The target was the MobA/VirD2-like nuclease domain-containing protein from Rhodobacterales.

Target sequence: MILKGSQRGNAAKLAAHLMNGRDNEHVELHDLRGFMSEEDLHGALKESEAIAKGTRCQQHLFSLSLNPPQDANVDTATFEAAVEMAEQKLGLSGQPRAVVFHEKEGRRHAHAVWSRIDTDTMTARQLPFTKRRLMDLSQELYLQHGWDMPKGMIDRAAKNPLTFTRDEWQQAQRTKQDPKIVKALFKE

Starting minibinder sequence: MSKEEVQELYIELVEEIFELFPDKEERRRLLKLARRWIREAVKKGENNYEKAKRRIFKKLINYVLRR

The predicted pose of the binder on its target:
Amino acid sequence: MILKGSQRGNAAKLAAHLMNGRDNEHVELHDLRGFMSEEDLHGALKESEAIAKGTRCQQHLFSLSLNPPQDANVDTATFEAAVEMAEQKLGLSGQPRAVVFHEKEGRRHAHAVWSRIDTDTMTARQLPFTKRRLMDLSQELYLQHGWDMPKGMIDRAAKNPLTFTRDEWQQAQRTKQDPKIVKALFKE
Amino acid sequence: MSKEEVQELYIELVEEIFELFPDKEERRRLLKLARRWIREAVKKGENNYEKAKRRIFKKLINYVLRR
Repeated sequence: MILKGSQRGNAAKLAAHLMNGRDNEHVELHDLRGFMSEEDLHGALKESEAIAKGTRCQQHLFSLSLNPPQDANVDTATFEAAVEMAEQKLGLSGQPRAVVFHEKEGRRHAHAVWSRIDTDTMTARQLPFTKRRLMDLSQELYLQHGWDMPKGMIDRAAKNPLTFTRDEWQQAQRTKQDPKIVKALFKE
Repeated sequence: MSKEEVQELYIELVEEIFELFPDKEERRRLLKLARRWIREAVKKGENNYEKAKRRIFKKLINYVLRR
């Protein structure tokens, strides 16, 4: 899965965007968690925005898209596991969360939205290194599921001097193995 | 109350709390109380939105008067 995220500040605009069924897409509100009433996405994000007004945080929502490879048929459990992995990696565990599916021609992609406002402290959770963490997680998901990793993803991974070289990523892609395993096999 | 009414009542209560209390620690405490007050009203089976709102806002006013 390719994971992309952004911080957002307009609850009504984001809810309208996510629930729009353009181009004959089927839209499914899959899950609402941690809201006072779990009726609909607009109400859930409006609630989160009302709480955020009690803080200095303007961009109080984090929106994540989860796009599987076009030729992969990804089940609900795989999307849910990816959302849980992302929330843990980003430091959003326990936060109010919504999950929405979009479907076109029998293929789905997912959106997850969290409130960043921790009501136990009345502060926004910081999301350090979000782009890097999502790239690392995207690569992990591709390897875990044996999907063919796009060249641009391999090249971006190779630019990170703290993880793996381009050759190590390319070897892991060719063998459908975790790059940690590949690196261990060739280390002396 | 419907799930929509519960959510709207909570939003109204949150907005009023923030208008009355600029202090971060009071906001934190009052958000916990607000959630409790609404959950108690739902558990008691209160079905009239305006009655629930009057009762809950009376609790807020009493909190303001005691501080």

Every structure and binding effect described here was computed, not measured.

## Round 1: Tyr10

The first replacement was Tyr10 to Phe, in the binder's first helix, where the tyrosine lay against the target's Met36, Glu47 and Ile51. The change was predicted to stabilize the complex, and this variant became the parent, the design on which further replacements were made.

Phe10 kept the same neighbors, while the binder's Leu31 shifted from the target's Met122 to Ile51. Shedding the hydroxyl probably suited the greasy surface formed by Met36 and Ile51.

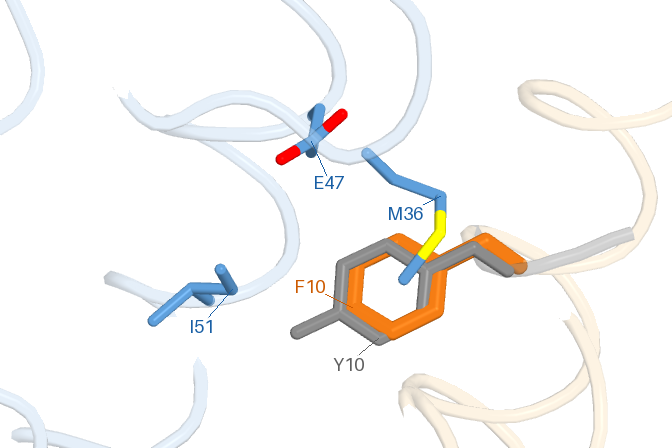
Tyr10 to Phe, with the old side chain in gray, the new one in orange and the target's Met36, Glu47 and Ile51 in blue. Only one of the repeated predictions is pictured each time, with dashes for its possible hydrogen bonds; the discussion ignores those that don't recur across predictions.

## Round 2: Phe10, Val14 and Arg35

Phe10 to Tyr restored the hydroxyl, alongside Val14 to Arg and Arg35 to Met. Val14 had touched the target's Ala50 and Ile51, and Arg35 had reached Met36 from the binder's second helix. Together they were expected to reduce affinity sharply, so the parent stayed.

The variant could not be placed reliably on the target. A long, charged arginine may have fitted poorly in valine's nonpolar spot, though its effect was not isolated.

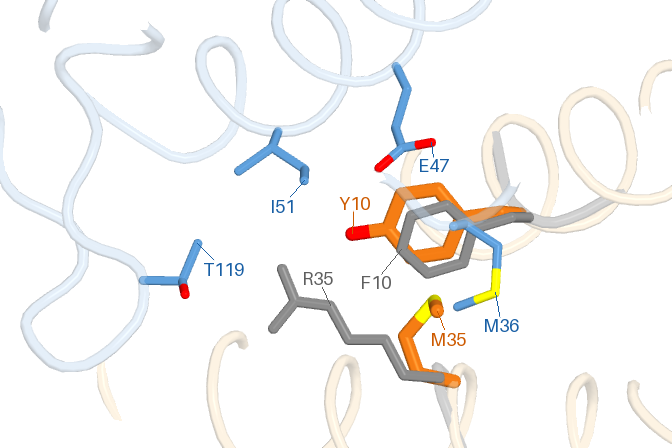
Phe10 to Tyr and Arg35 to Met, overlaid on the parent's pose near the target's Met36, Glu47, Ile51 and Thr119.

## Round 3: Lys3, Phe10 and Val14

This round combined Lys3 to Arg, Phe10 to Ala and Val14 to Ile. Lys3 had touched the target's Glu39 and made a backbone hydrogen bond to Ser37, while the other two shared Ile51. The prediction was a greatly destabilized complex, and the set was dropped.

No dependable binding geometry emerged. Alanine would leave most of the phenyl ring's space empty, a plausible contributor.

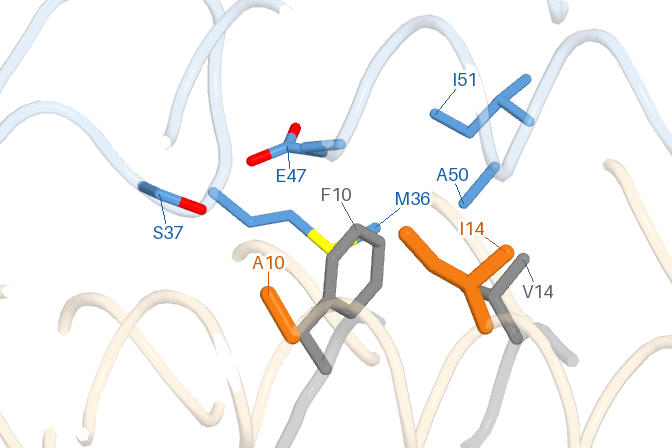
Val14 to Ile and Phe10 to Ala beside the target's Met36, Glu47, Ala50 and Ile51.

## Round 4: Val14, Lys32 and Arg39

Val14 to Tyr, facing the target's Ala50 and Ile51, came with Lys32 to Arg and Arg39 to Gln in the second helix. Lys32 had formed a salt bridge with the target's Asp120, and Arg39 had rested on Met36. Much lower affinity was expected, and the parent was retained.

The model left the binder's position uncertain. Tyrosine may have been too bulky where valine sat against the target helix.

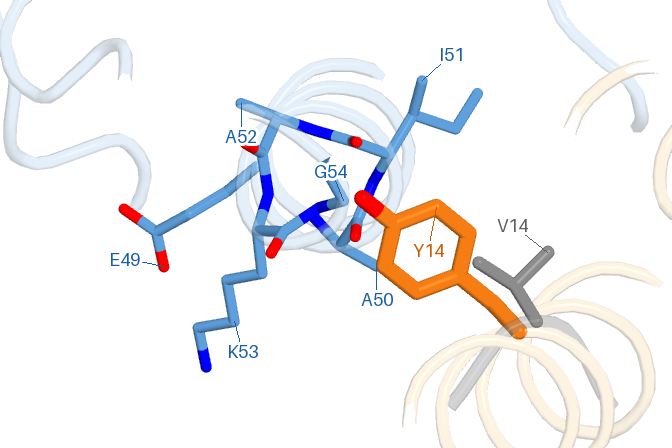
Val14 to Tyr, superimposed on the parent's pose, with the target's Glu49 through Gly54.

## Round 5: Lys3, Phe10 and Val14 again

Next came Lys3 to Phe, beside the target's Ser37 and Glu39, with Phe10 to Ile and Val14 to Leu, both bordering its Ile51. This combination was predicted to destabilize the complex severely and was discarded.

There was no trustworthy pose to inspect. Positions 10 and 14 both stayed hydrophobic, which suggested that shape mattered there too, unless the new ring at position 3 was responsible.

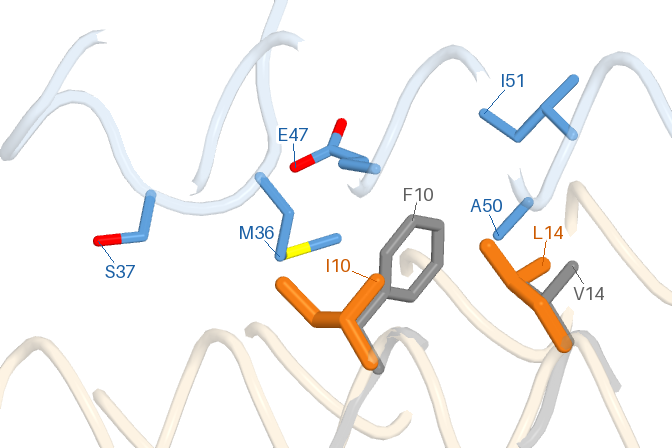
Phe10 to Ile and Val14 to Leu, overlaid on the parent's pose by the target's Met36, Glu47, Ala50 and Ile51.

## Round 6: Lys3, Phe10 and Arg39

The replacements were Lys3 to Ile, Phe10 to Ser and Arg39 to Ala. Lys3 had met the target's Ser37 and Glu39, and the other two had leaned on Met36. A steep reduction in affinity was expected, leaving the parent in place.

The binding mode was unresolved. Shortening two side chains around Met36 may have stripped away much of its nonpolar cover.

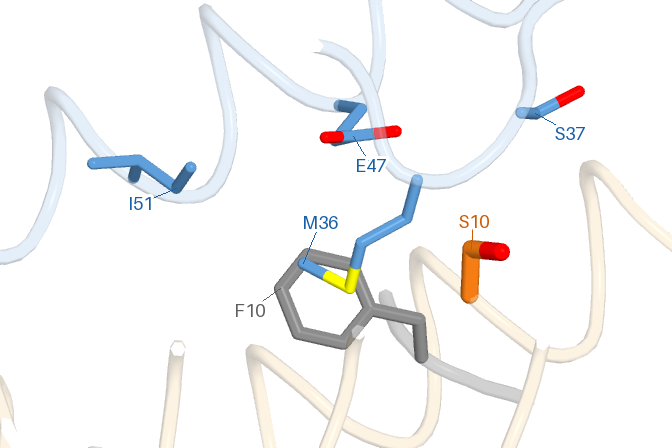
Phe10 to Ser with the target's Met36, Ser37, Glu47 and Ile51.

## Round 7: Glu4, Ile11 and Lys24

Glu4 to Asp, Ile11 to Leu and Lys24 to Leu were tried together. On the target, Glu4 had grazed Glu39, Ile11 had lain across Lys46, Glu47 and Ala50, and Lys24 had met Met122 and Thr123. The complex was predicted to be far less stable, and none was kept.

Without a reliable pose, the cause stayed open. Even isoleucine to leucine moves a branch point, which could disturb a close fit.

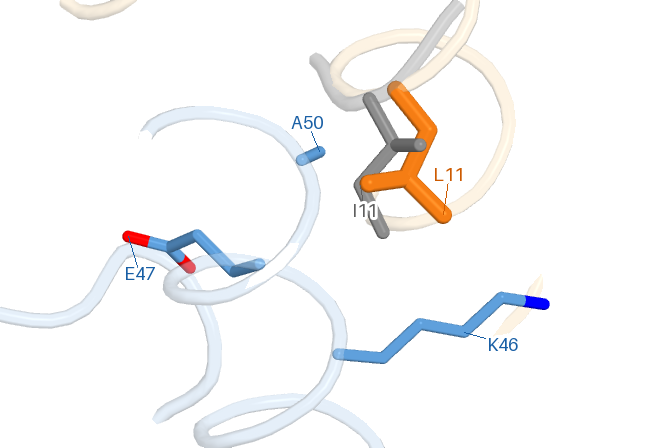
Ile11 to Leu against the target's Lys46, Glu47 and Ala50.

## Round 8: Arg35

A single replacement, Arg35 to Tyr, altered a second-helix contact with the target's Met36. It was expected to reduce affinity greatly and was not adopted.

Tyr35 still touched Met36. The binder's Glu15 gained a salt bridge to the target's Lys53, while Lys3 lost its backbone hydrogen bond to Ser37. These shifts did not readily explain so large an effect, although arginine's charge or flexibility may have mattered.

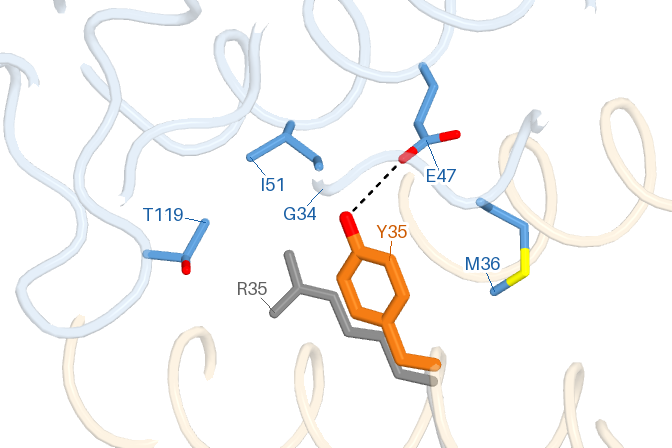
Arg35 to Tyr near the target's Met36, Glu47, Ile51 and Thr119.

## Round 9: Phe18, Pro22 and Arg27

This variant carried Phe18 to His, Pro22 to Gly and Arg27 to Ile. Phe18 had covered the target's Ile51, Lys53, Gly54 and Met122, and Arg27 had hydrogen-bonded to the Gly54 backbone. Pro22, in a binder loop, had no lasting target contact. Strong destabilization of the complex was predicted, so the parent stood.

No clear arrangement was found. A more polar ring, a floppier loop and the loss of arginine's hydrogen bond could each have contributed.

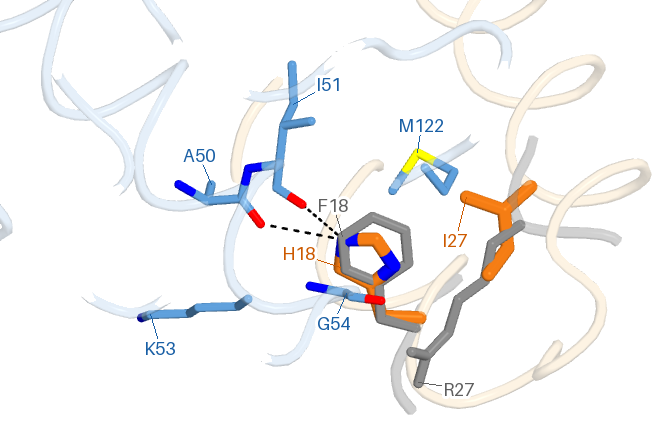
Phe18 to His and Arg27 to Ile around the target's Ile51, Lys53, Gly54 and Met122.

## Round 10: Gln7, Phe10 and Arg27

Gln7 to Phe was joined by Phe10 to Pro and Arg27 to Ile. Gln7 had hydrogen-bonded to the target's Glu47 and the backbones of Ser37 and Gly43. Phe10 had sat by Met36, Glu47 and Ile51, and Arg27 by Gly54. Affinity was expected to fall a long way, and the variant was set aside.

Its placement was too uncertain to read contacts from. Phenylalanine cannot reproduce glutamine's hydrogen bonds, and proline probably distorted the first helix.

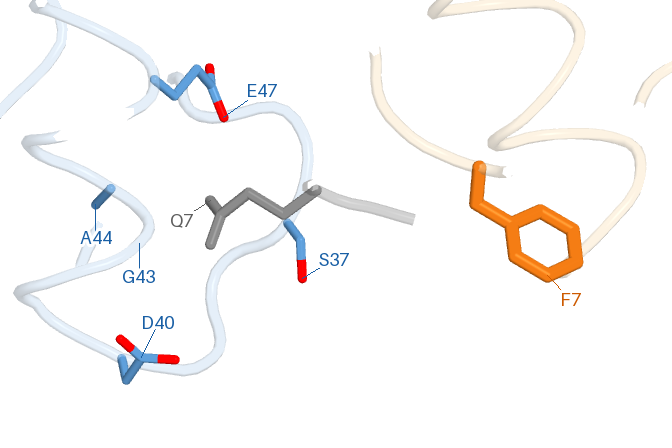
Gln7 to Phe, laid over the parent's pose among the target's Ser37, Asp40, Gly43, Ala44 and Glu47.

## Round 11: Lys3

Lys3 to Glu reversed a charge next to the target's Ser37 and Glu39. It was predicted to destabilize the complex and was not carried forward.

Glu3 hydrogen-bonded to the backbones of the target's Glu38 and Glu39 but brought its negative charge close to theirs. The binder's Gln7 also lost its bond to Gly43. Repulsion from this acidic loop likely outweighed the new bonds.

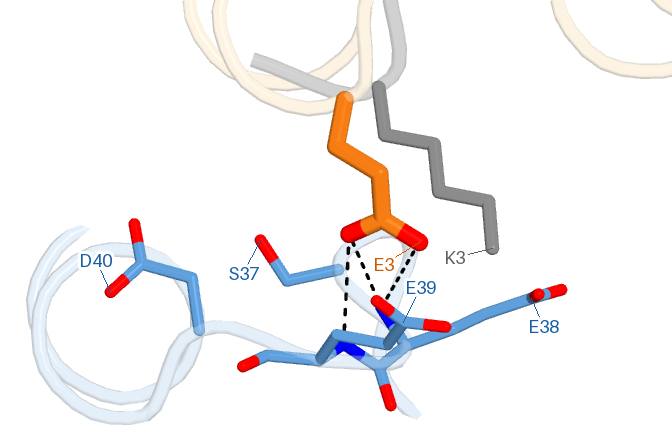
Lys3 to Glu beside the target's Ser37, Glu38, Glu39 and Asp40.

## Round 12: Arg35 again

Arg35 to Met was now made alone, at the contact with the target's Met36. Reduced affinity was expected, so arginine remained.

Met35 preserved that contact, and nothing shifted elsewhere. As with tyrosine, touching Met36 was apparently not enough. The positive charge may have helped near acidic target residues such as Glu47.

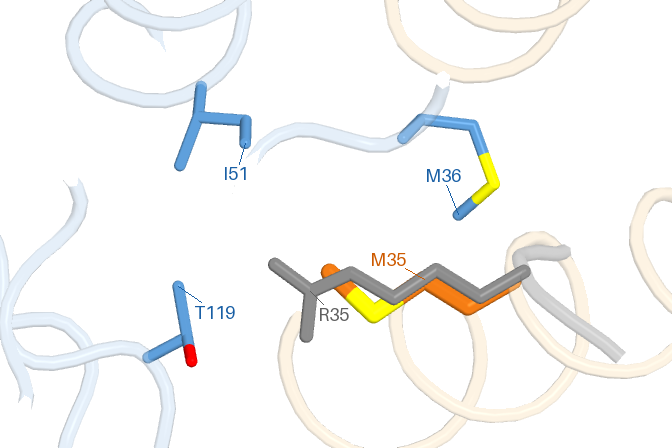
Arg35 to Met with the target's Met36, Ile51 and Thr119.

## Round 13: Arg28, Leu31 and Arg39

The second helix received Arg28 to Trp, Leu31 to Thr and Arg39 to Trp. On the target, Arg28 had contacted Asp120, Leu31 had touched Ile51 and Thr119, and Arg39 had met Met36. The trio was predicted to destabilize the complex heavily and went no further.

Modelling gave no convincing pose. Possible causes included crowding by the tryptophans, lost positive charge and poorer cover for Ile51.

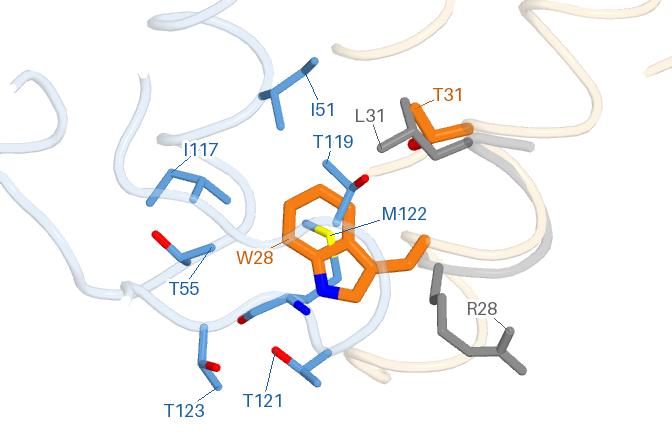
Arg28 to Trp and Leu31 to Thr, superimposed on the parent's pose near the target's Ile51, Thr119 and Met122.

## Round 14: Gln7

Gln7 to His changed the side chain that hydrogen-bonded to the target's Ser37, Gly43 and Glu47. This replacement was expected to enhance affinity greatly, and the variant became the new parent.

His7 bonded to the same residues and also nestled against Met36, Asp40 and Ala44. Elsewhere, the binder's Arg35 gained a salt bridge to Glu47, though Lys3 lost its backbone bond to Ser37. The imidazole ring probably filled this niche more fully while still satisfying its polar groups.

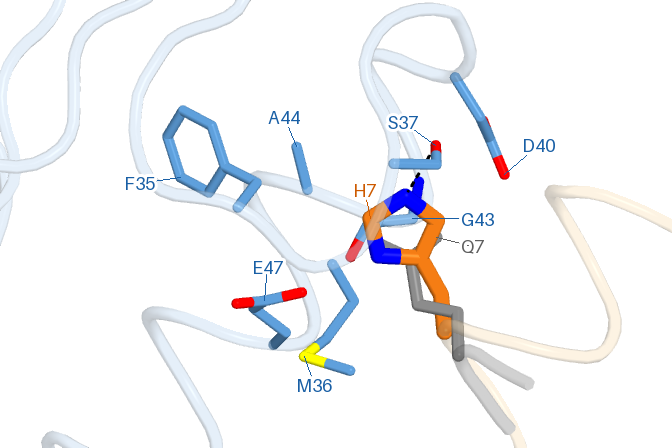
Gln7 to His among the target's Met36, Ser37, Asp40, Gly43, Ala44 and Glu47.

## Round 15: Phe18

Phe18 to Tyr added a hydroxyl to the ring lying over the target's Ile51, Lys53, Gly54 and Met122. Predicted affinity was essentially unchanged, and the parent kept phenylalanine.

Tyr18 gained a hydrogen bond to the Ile51 backbone but no longer reached Met122, and the binder's Leu31 lost touch with Ile51. The gain and losses seemed to cancel.

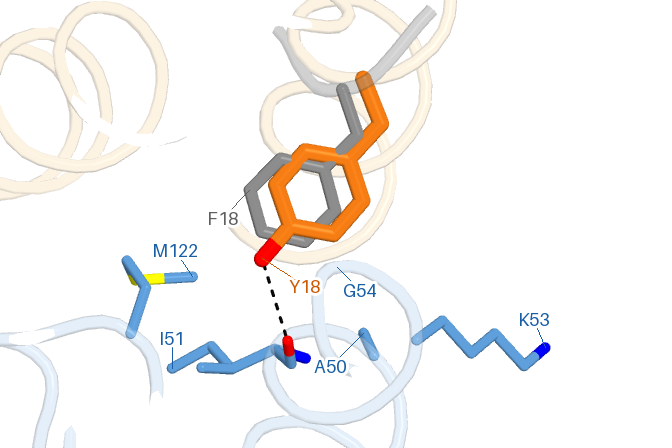
Phe18 to Tyr by the target's Ile51, Lys53, Gly54 and Met122.

## Round 16: Phe18 again

Phe18 to Ile put a branched side chain on that same target patch. The swap was predicted to destabilize the complex and was rejected.

Ile18 retained the target's Lys53 and Gly54 but missed Ile51 and Met122. An aromatic ring's reach appeared to matter, since phenylalanine and tyrosine both extended to Ile51.

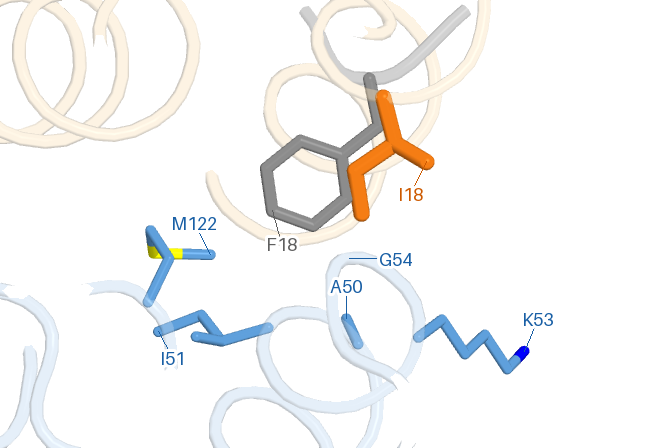
Phe18 to Ile with the target's Ile51, Lys53, Gly54 and Met122.

## Round 17: Lys3, Glu4 and Phe10

Lys3 to Ala, Glu4 to Ser and Phe10 to Leu came together. In the parent, Lys3 touched the target's Ser37 and Glu39, Glu4 sat near the like-charged Asp40, and Phe10 met Met36, Glu47 and Ile51. Enhanced affinity was expected, and all three passed into a new parent.

Ala3 stayed against Glu39, Ser4 only brushed Asp40, and Leu10 held Met36 and Glu47 but not Ile51. The binder's Arg35 traded its salt bridge for a hydrogen bond to the target's Thr119, and His7 lost its bond to Gly43. Less repulsion from Asp40 was a plausible benefit, though Ser4 was not tested alone.

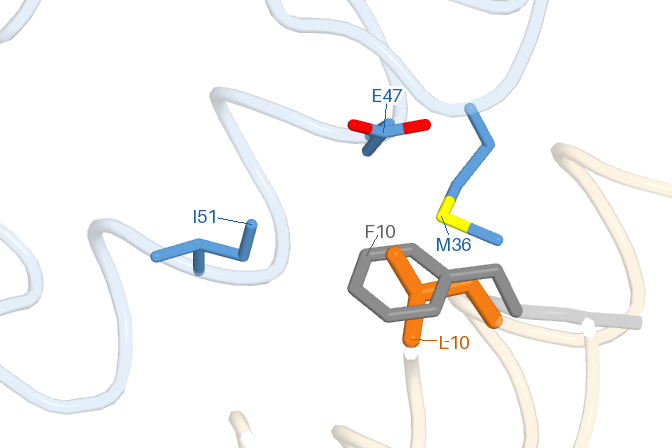
Phe10 to Leu against the target's Met36, Glu47 and Ile51.

## Round 18: Leu10

Leu10 to Phe returned the ring to where leucine touched the target's Met36 and Glu47. The complex was predicted to be about as stable as before, so leucine stayed.

Phe10 regained the target's Ile51, while the binder's His7 lost contact with Met36 and Arg35 lost its bond to Thr119. The tie suggested that the previous round's gain came from Ala3, Ser4 or both.

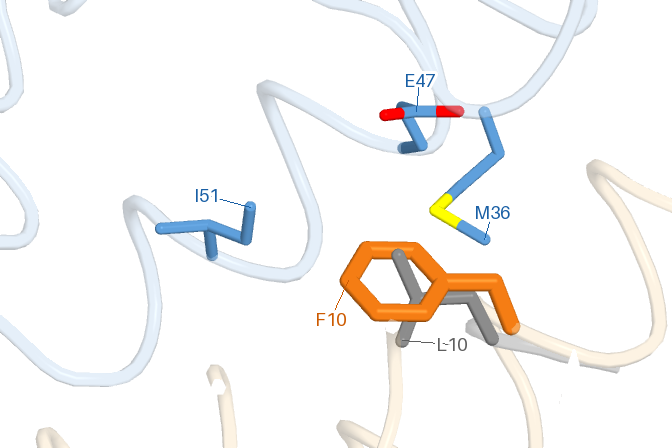
Leu10 to Phe beside the target's Met36, Glu47 and Ile51.

## What the target wanted

The best design came from round 17 and was expected to have far higher affinity than the start. It differed by Lys3 to Ala, Glu4 to Ser, Gln7 to His and Tyr10 to Leu.

Final sequence: MSASEVHELLIELVEEIFELFPDKEERRRLLKLARRWIREAVKKGENNYEKAKRRIFKKLINYVLRR

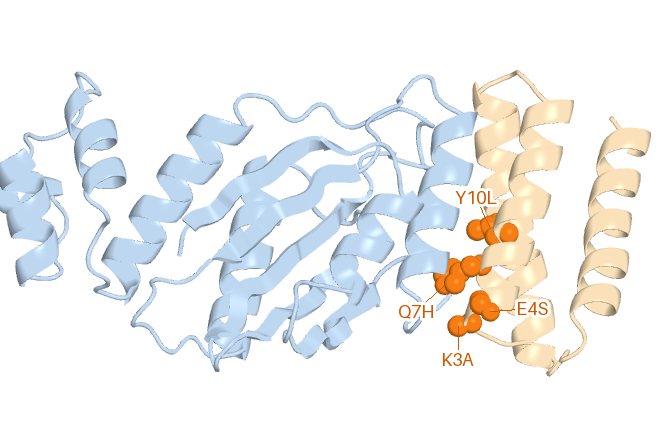
The final complex, with the target in pale blue, the binder in pale orange and the side chains that differ from the start as orange spheres.

The predictions most clearly favored histidine at binder position 7, where it combined a snug fit with hydrogen bonds to the target's Ser37 and Glu47. Beyond it, they favored a hydrophobic stripe along the first helix: Leu or Phe at 10, Ile at 11, Val at 14 and Phe or Tyr at 18, covering the target's Met36 and its helix from Lys46 to Gly54. The case for Ile11 and Val14 was less direct, because they were only replaced in combinations.

On the second helix, arginine was preferred at 35. The binder's Arg27, Leu31 and Lys32, never varied alone, supplied a hydrogen bond to the target's Gly54, nonpolar contact with Ile51 and a salt bridge to Asp120. Small, neutral residues at positions 3 and 4 suited the target's acidic loop as a pair.

The predictions argued against adding negative charge beside that loop, putting isoleucine at 18, or exchanging Arg35 for Met or Tyr. They also disfavored every combination that enlarged Val14 or placed Ala, Ser or Pro at position 10.